Designing a minibinder for Rhizobium OsmY

The surface this binder covers is mainly the face of a beta sheet on the osmotically inducible protein OsmY, from an unclassified Rhizobium. Aromatic side chains sit in and beside the sheet, with polar and acidic groups around them.

Target sequence: MPVRERHLQLVHSRPANAADLESEVSASLHRAGDIDATYIFVSAHEGDVTLAGWVPLYTQIERAADVAWGVGGVRHVLNELSCSL

Starting binder sequence: SSSIEELRRLKRELERFLREEFEDPDRESERLHEYLQRFIAIMHAVSPDEDLEEVDRLAREILRLMKEIKEKIRRLRERNRRRERRRGRGRQ

The predicted pose of the binder on its target:
């Protein structure tokens, strides 16, 4: 319980409007050396981040969500990525 | 079929949206979010009986359009921030 409240406070104490959150998540995805973010669309709405589009390797699907979850201000990640043929 | 026609309609709506003159970046961002939710719903409903290559092609075009709209909104926000800084520092 206390850890969850501290986590929520830390997320809240890093306030970012949706545009700033989108930019930070997108930058984090592009800086990760193991993700091709070329076809990833990032959308943020009230702390909820959606990842849509394609990655070239199936392992990048979960990896992209892990990166997004690590960005301050993210409360939830909806992972809609697919692996392209 | 149903999903392909929905994707074509969504694409046309996004093309119209991209051509509009944007005034309020928060309102336009909310509209774009609604289009994204509609896109996700369509993709979840795609049947394996559909022409999946055409579905993929349309979906890539839609995501490209949404990226263009998002960039247009970002430029408007930056333009608004510059205008607010000038008003705050301008000769009164």
């Amino acid at each position: 319980m206390p850890v969850r409240e501290r986590h929520l406070q830390l997320v809240h104490s890093r306030p970012a409007n949706a545009a700033d959150l989108e930019s930070e998540v997108s930058a984090s995805l592009h800086r990760a050396g193991d993700i091709d973010a070329t076809y990833i669309f990032v959308s943020a709405h009230e702390g909820d981040v959606t990842l849509a589009g394609w990655v070239p390797l199936y392992t990048q699907i979960e990896r992209a969500a892990d990166v997004a979850w690590g960005v301050g201000g993210v409360r939830h990640v909806l992972n809609e990525l697919s692996c392209s043929l | 079929s149903s999903s392909i026609e929905e994707l074509r309609r969504l694409k046309r709506e996004l093309e119209r949206f991209l051509r509009e003159e944007f005034e309020d970046p928060d309102r336009e961002s909310e509209r774009l979010h609604e289009y994204l939710q509609r896109f996700i719903a369509i993709m979840h409903a795609v049947s394996p009986d559909e022409d999946l290559e055409e579905v993929d092609r349309l979906a890539r075009e839609i995501l490209r359009l949404m990226k263009e709209i998002k960039e247009k909104i970002r430029r408007l926000r930056e333009r608004n921030r510059r205008r607010e800084r000038r008003r705050g520092r301008g000769r009164q």

The binder has 92 residues and meets the target with its second and third helices. Every structure and change in binding described here is predicted, not measured. Each trial mutates the binder and is compared with the baseline, the best design up to that point.

Q: What is the predicted verdict on Ile40→Ala?

A: Strongly detrimental. The binder's Ile40, in helix 2, rests against the target's Glu80. With alanine there, no reliable bound arrangement emerges. The larger side chain probably fills space that a methyl group cannot, and it stays.

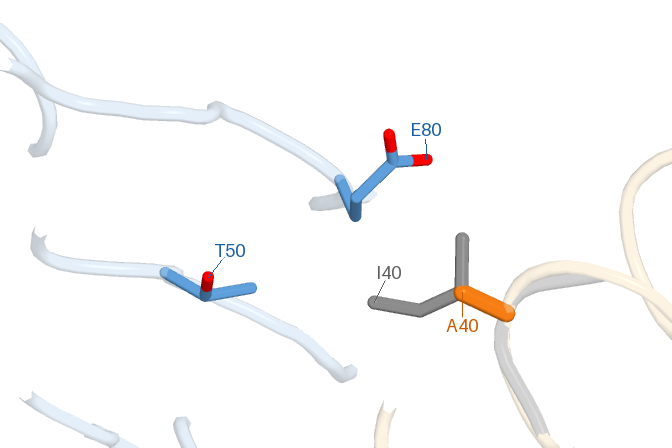
Ile40→Ala overlaid on the baseline pose near the target's Thr50 and Glu80, with the old side chain gray, the new one orange and target residues blue, as in all close-ups. In every panel, a dashed line is a polar contact in that particular model; a bond that most other predictions lack is treated as absent in the text.

Q: Evaluate Leu36→Ile: is the predicted binder better, worse or equivalent?

A: Much worse. Leu36 in helix 2 lies against the target's Phe41 and Thr50, and the isoleucine variant cannot be placed with confidence. The two residues are equally large and similarly hydrophobic, so shape is the likely issue: isoleucine branches closer to the backbone and suits a helix less well. Leucine is kept.

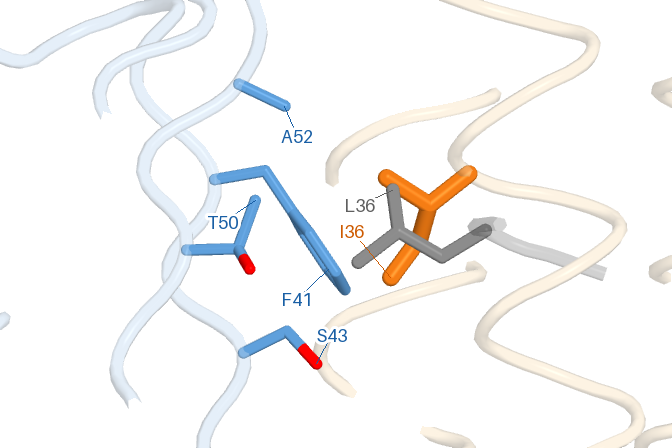
Leu36→Ile with the target's Phe41, Ser43, Thr50 and Ala52.

Q: Is the Glu6→Gln variant predicted to bind worse than the baseline?

A: No, it is about equivalent. Position 6 is in helix 1, where neither residue makes lasting contact with the target. Removing this charge seems to matter little, and the mutation is not adopted.

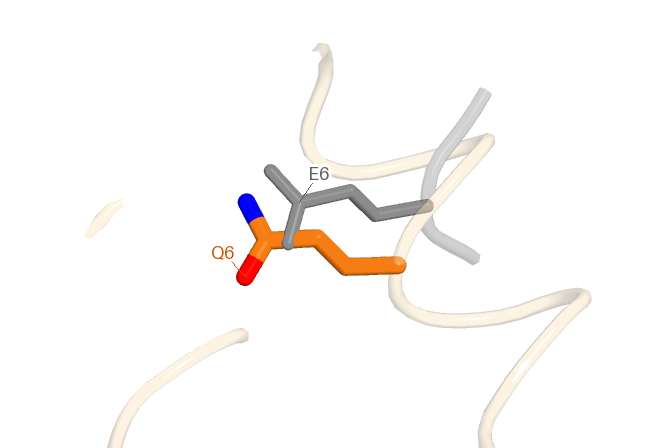
Glu6→Gln, with no target residue near enough to draw.

Q: What happens to predicted affinity when Glu30→Asp/Ala59→Glu/Lys67→Phe is introduced?

A: It rises sharply, and this becomes the baseline. In helix 3, Lys67 touches the target's Phe41 and hydrogen bonds to the backbone of Thr38. Phenylalanine trades that bond for packing across the target's Tyr39, Ile40 and Phe41, a nonpolar stretch well suited to a ring.

The other two positions loosen their contacts. Glu30 in helix 2 hydrogen bonds to the target's His45, which the shorter aspartate only grazes. Ala59 in helix 3 sits against the target's Trp54, whereas glutamate just brushes Ser82. Elsewhere, the binder's Leu32 reaches Phe41 and its His33 gains a hydrogen bond to Ser43, while its Leu63 leaves Ala52. Phe67 is a plausible source of the gain, but this trial cannot separate the three mutations.

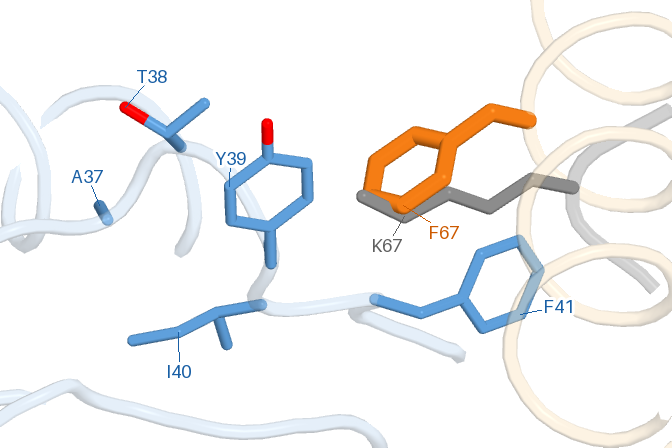
Lys67→Phe beside the target's Thr38, Tyr39, Ile40 and Phe41.

Q: What is the predicted verdict on His33→Asn/Met66→Trp/Arg89→Phe?

A: Highly detrimental, so none is kept. His33 in helix 2 bonds to the target's Ser43 and leans on His45, Met66 in helix 3 touches Phe41, and Arg89 lies in a loop with no regular target contact. The variant has no dependable docked structure. Asparagine may fall short of its partners, or tryptophan may crowd Phe41, but no single mutation can be blamed.

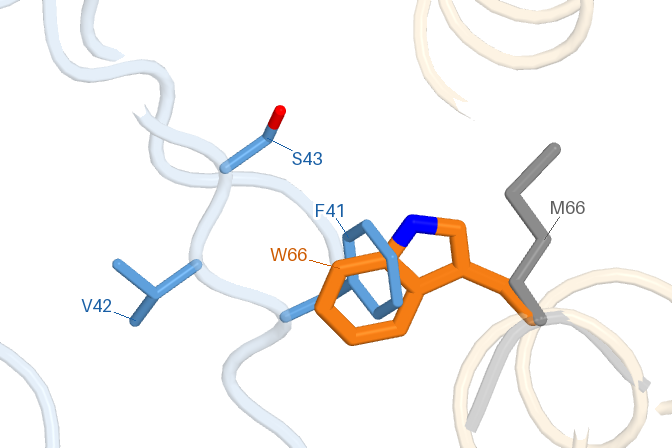
Met66→Trp overlaid on the baseline pose, with the target's Phe41, Val42 and Ser43.

Q: Evaluate Arg60→Leu: is it expected to bind better, worse or equally well?

A: Worse. Arg60 in helix 3 lies against the target's Trp54, while leucine touches Tyr39 instead. The binder's Leu63 also slips off Trp54 and onto Gly53. Arginine's long chain and flat, charged tip suit an indole ring, and uncovering that ring probably costs more than the new contacts return. Arginine stays.

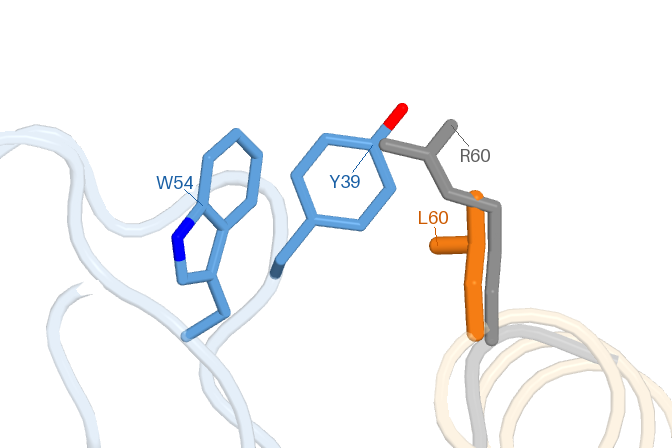
Arg60→Leu with the target's Tyr39 and Trp54.

Q: Is the Leu32→Gly/Met66→Glu/Phe67→Met variant predicted to bind worse than the baseline?

A: Yes, far worse, and it is discarded. All three original residues touch the target's Phe41. Gly32 loses that contact and may also weaken helix 2. Glu66 keeps it but puts a charge beside the ring, and Met67 keeps it while giving up the target's Tyr39 and Ile40.

The binder's Leu63 now meets Phe41, its His33 loses the bond to Ser43, and its Lys70 switches its hydrogen bond from the Val42 backbone to Ser43. Poorer nonpolar cover around Phe41 is a reasonable explanation, though each mutation's share is unknown.

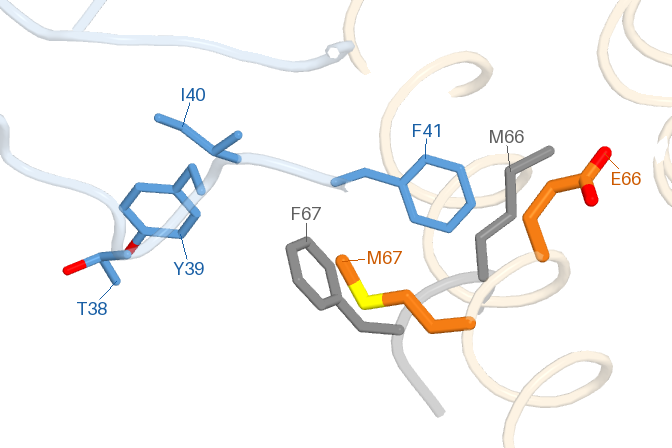
Phe67→Met and Met66→Glu near the target's Thr38, Tyr39, Ile40 and Phe41.

Q: What does the model expect to happen to affinity with Met66→Lys?

A: It falls steeply. Met66 packs against the target's Phe41, and with lysine no convincing complex forms. Lysine is similarly long and flexible, which points to its charge as the problem in a nonpolar spot. Methionine is retained.

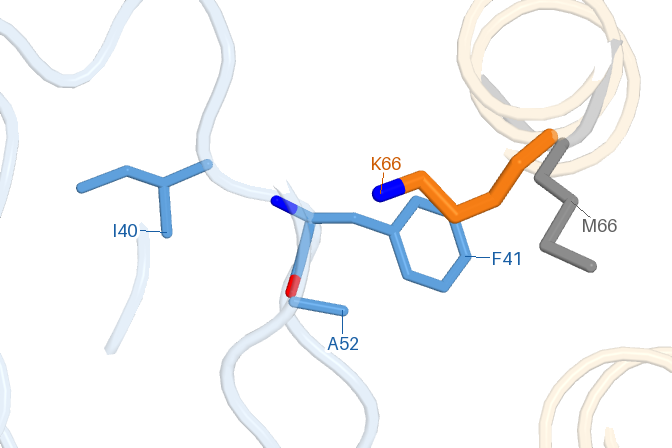
Met66→Lys overlaid on the baseline pose, with the target's Ile40, Phe41 and Ala52.

Q: What is the predicted verdict on Lys70→Tyr?

A: Severely detrimental. Lys70 in helix 3 does three jobs on the target: it forms a salt bridge with Glu22, hydrogen bonds to the Val42 backbone and lays its chain against Phe41. The tyrosine variant finds no trustworthy placement. A stiff, neutral ring cannot make the salt bridge and probably fits the space poorly, so lysine remains.

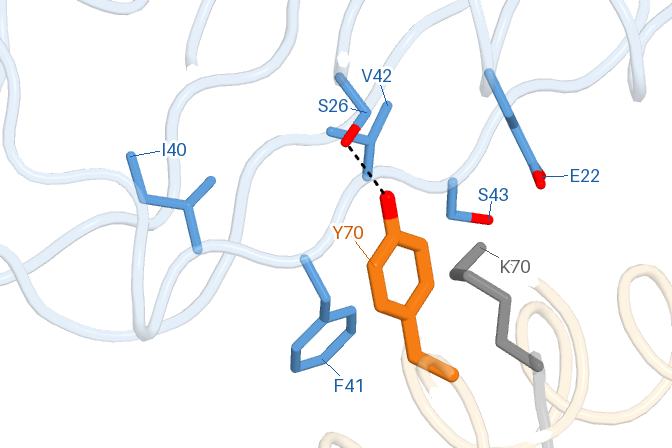
Lys70→Tyr among the target's Glu22, Phe41, Val42 and Ser43.

Q: Evaluate Gln37→Met: is the predicted binder better, worse or equivalent?

A: Better, and it becomes the baseline. Gln37 in helix 2 hardly reaches the target's Thr50, whereas methionine settles against it. The binder's Glu59 also comes to rest on Trp54. Replacing an amide with a nonpolar chain of similar length likely makes better use of the threonine's methyl group.

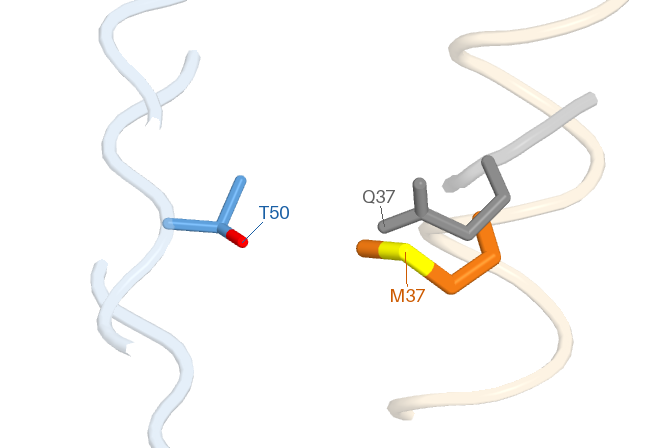
Gln37→Met beside the target's Thr50.

Q: On this baseline, is the Glu6→Gln variant predicted to bind worse?

A: No, it is again roughly equivalent. This helix 1 position still has no persistent contact with the target as either residue, and glutamate is left in place.

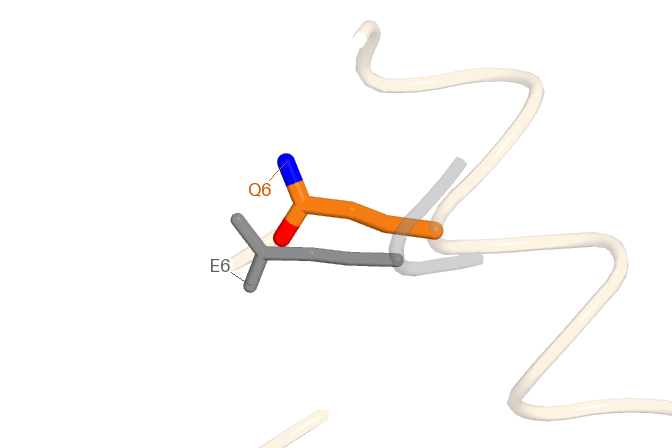
Glu6→Gln, with no target residue within drawing distance.

Q: What happens to predicted affinity when Leu63→Glu is introduced?

A: It drops sharply. In the baseline, Leu63 in helix 3 covers the target's Phe41, Gly53 and Trp54. With glutamate, the binder's position on the target becomes uncertain. Burying a carboxylate between two aromatic residues is probably too costly, and the mutation is dropped.

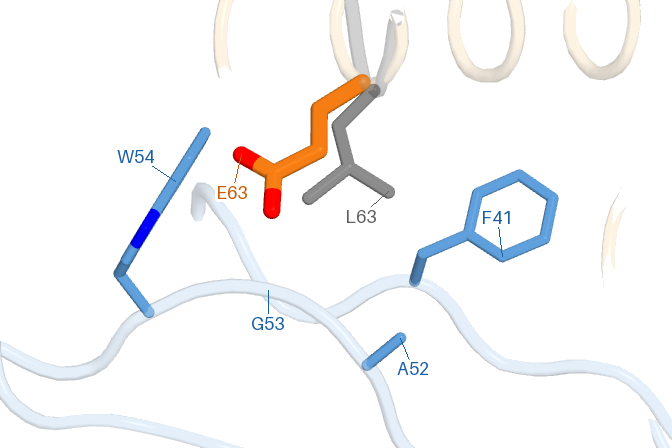
Leu63→Glu overlaid on the baseline pose, with the target's Phe41, Ala52, Gly53 and Trp54.

Q: What is the predicted verdict on Leu52→Arg/Glu59→Ala/Phe67→Lys?

A: Strongly detrimental, and the baseline stands. The binder's position 52, in helix 3, stays clear of the target with either residue, and position 59 touches Trp54 either way. Restoring Lys67 recovers the bond to the Thr38 backbone and keeps Phe41, but abandons the target's Tyr39 and Ile40. That is the clearest change in contacts, although the other two mutations could contribute.

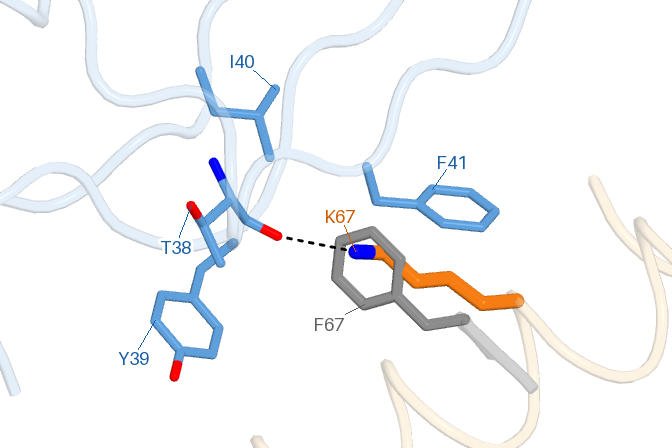
Phe67→Lys with the target's Thr38, Tyr39, Ile40 and Phe41.

Q: Evaluate Arg89→Glu: is it expected to bind better, worse or equally well?

A: About equally well. Neither residue engages the target steadily from this loop near the binder's C-terminus, which may be why even a charge reversal has little effect. It is not carried forward.

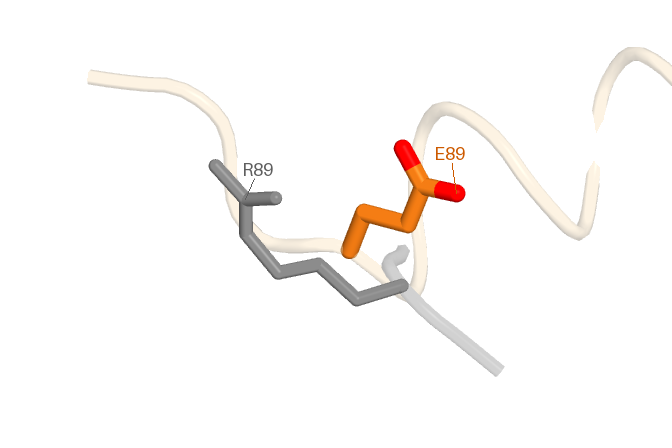
Arg89→Glu, with the earlier binder overlaid on the new pose and no target residue close enough to draw.

Q: Is the Glu84→Ile variant predicted to bind worse than the baseline?

A: No, it is much the same. Position 84, late in helix 3, holds no stable target contact before or after. The added hydrophobic surface apparently finds nothing to grip, and glutamate stays.

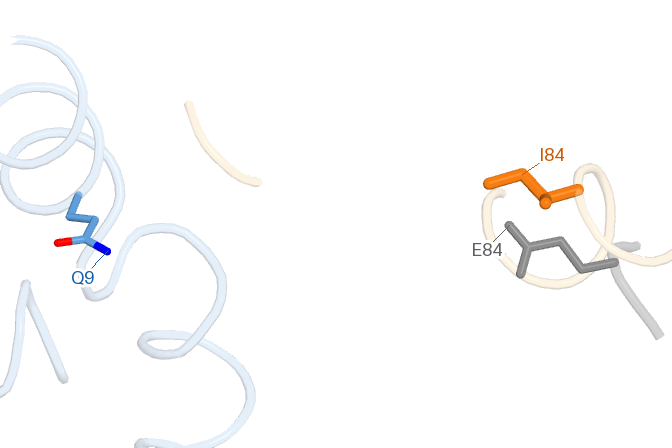
Glu84→Ile with the target's Gln9.

Q: What happens to computed affinity when Phe67→Leu is introduced?

A: It falls a long way. Leucine keeps the target's Phe41 but misses its Tyr39 and Ile40. The binder's Met37 also loses Thr50, and its Glu59 loses Trp54. This single mutation shows that hydrophobicity alone is not enough at position 67. Lysine, methionine and leucine all miss the same two residues, suggesting that the broad ring is what spans the patch. Phenylalanine is kept.

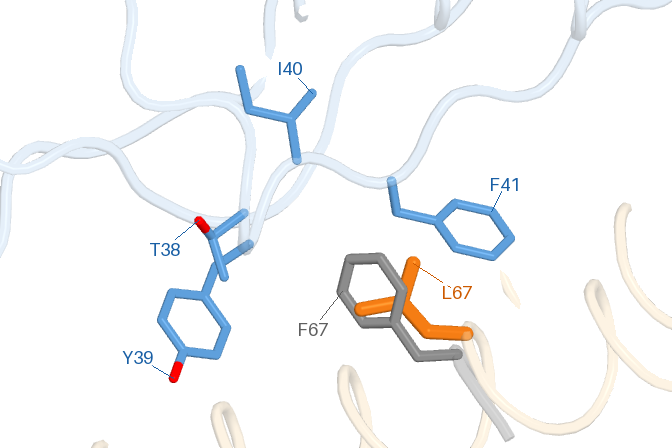
Phe67→Leu beside the target's Thr38, Tyr39, Ile40 and Phe41.

Q: What is the predicted verdict on Leu63→Phe?

A: Beneficial, and it is adopted. Phenylalanine keeps leucine's contacts with the target's Phe41, Gly53 and Trp54, and adds Ala52. The small alanine and glycine plausibly leave a hollow between the two aromatic residues, which a ring fills more fully than leucine and without the charge of glutamate.

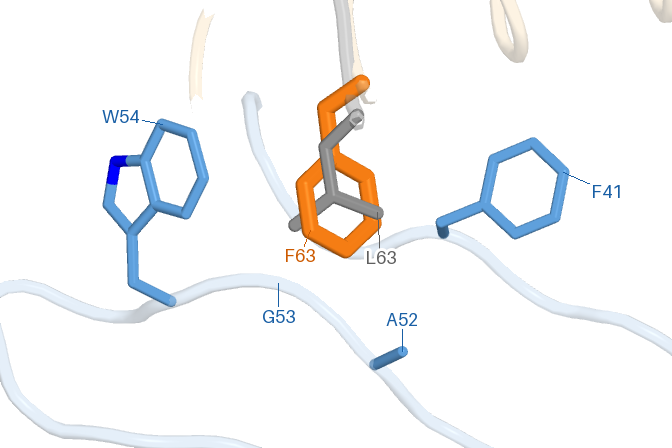
Leu63→Phe with the target's Phe41, Ala52, Gly53 and Trp54.

The best design overall carries Glu30→Asp/Gln37→Met/Ala59→Glu/Leu63→Phe/Lys67→Phe. It is predicted to bind far better than the starting design, and its interface is modelled with confidence.

Final binder sequence: SSSIEELRRLKRELERFLREEFEDPDRESDRLHEYLMRFIAIMHAVSPDEDLEEVDRLEREIFRLMFEIKEKIRRLRERNRRRERRRGRGRQ

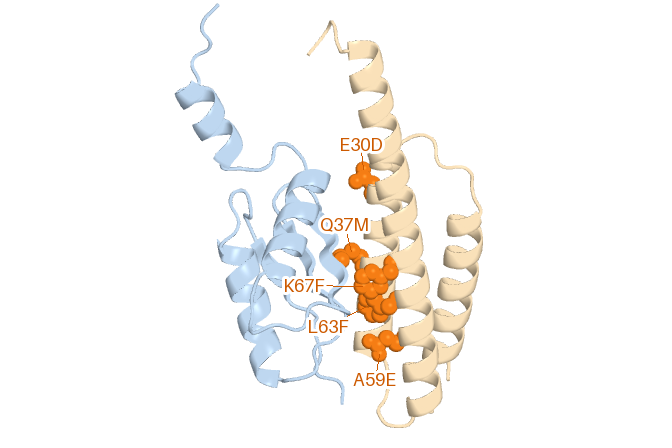
The whole final complex, with the target pale blue, the binder pale orange and side chains that differ from the start as orange spheres.

The predictions favor a binder that surrounds the target's Phe41 with well-fitted nonpolar side chains. Phenylalanine at binder position 67 extends that cover to the target's Tyr39 and Ile40, and another at 63 reaches across Ala52 and Gly53 to Trp54. The binder's Leu32, Leu36 and Met66 also flank Phe41, while its Met37 covers Thr50 and its Ile40 rests on Glu80.

Around this core, the models favor lysine at binder position 70 for the target's Glu22 and Val42 backbone, and arginine at 60 for Trp54. The binder's His33 and His44 hydrogen bond to Ser43 and Glu80 respectively, and its Arg77 touches Ala19, though none of these three is tested alone.

The changes the predictions disfavor are a charge at binder position 63 or 66, a smaller side chain at 40, isoleucine at 36, leucine at 60 or 67, and tyrosine at 70. The mutations tried singly at 6, 84 and 89, outside the interface, make little predicted difference.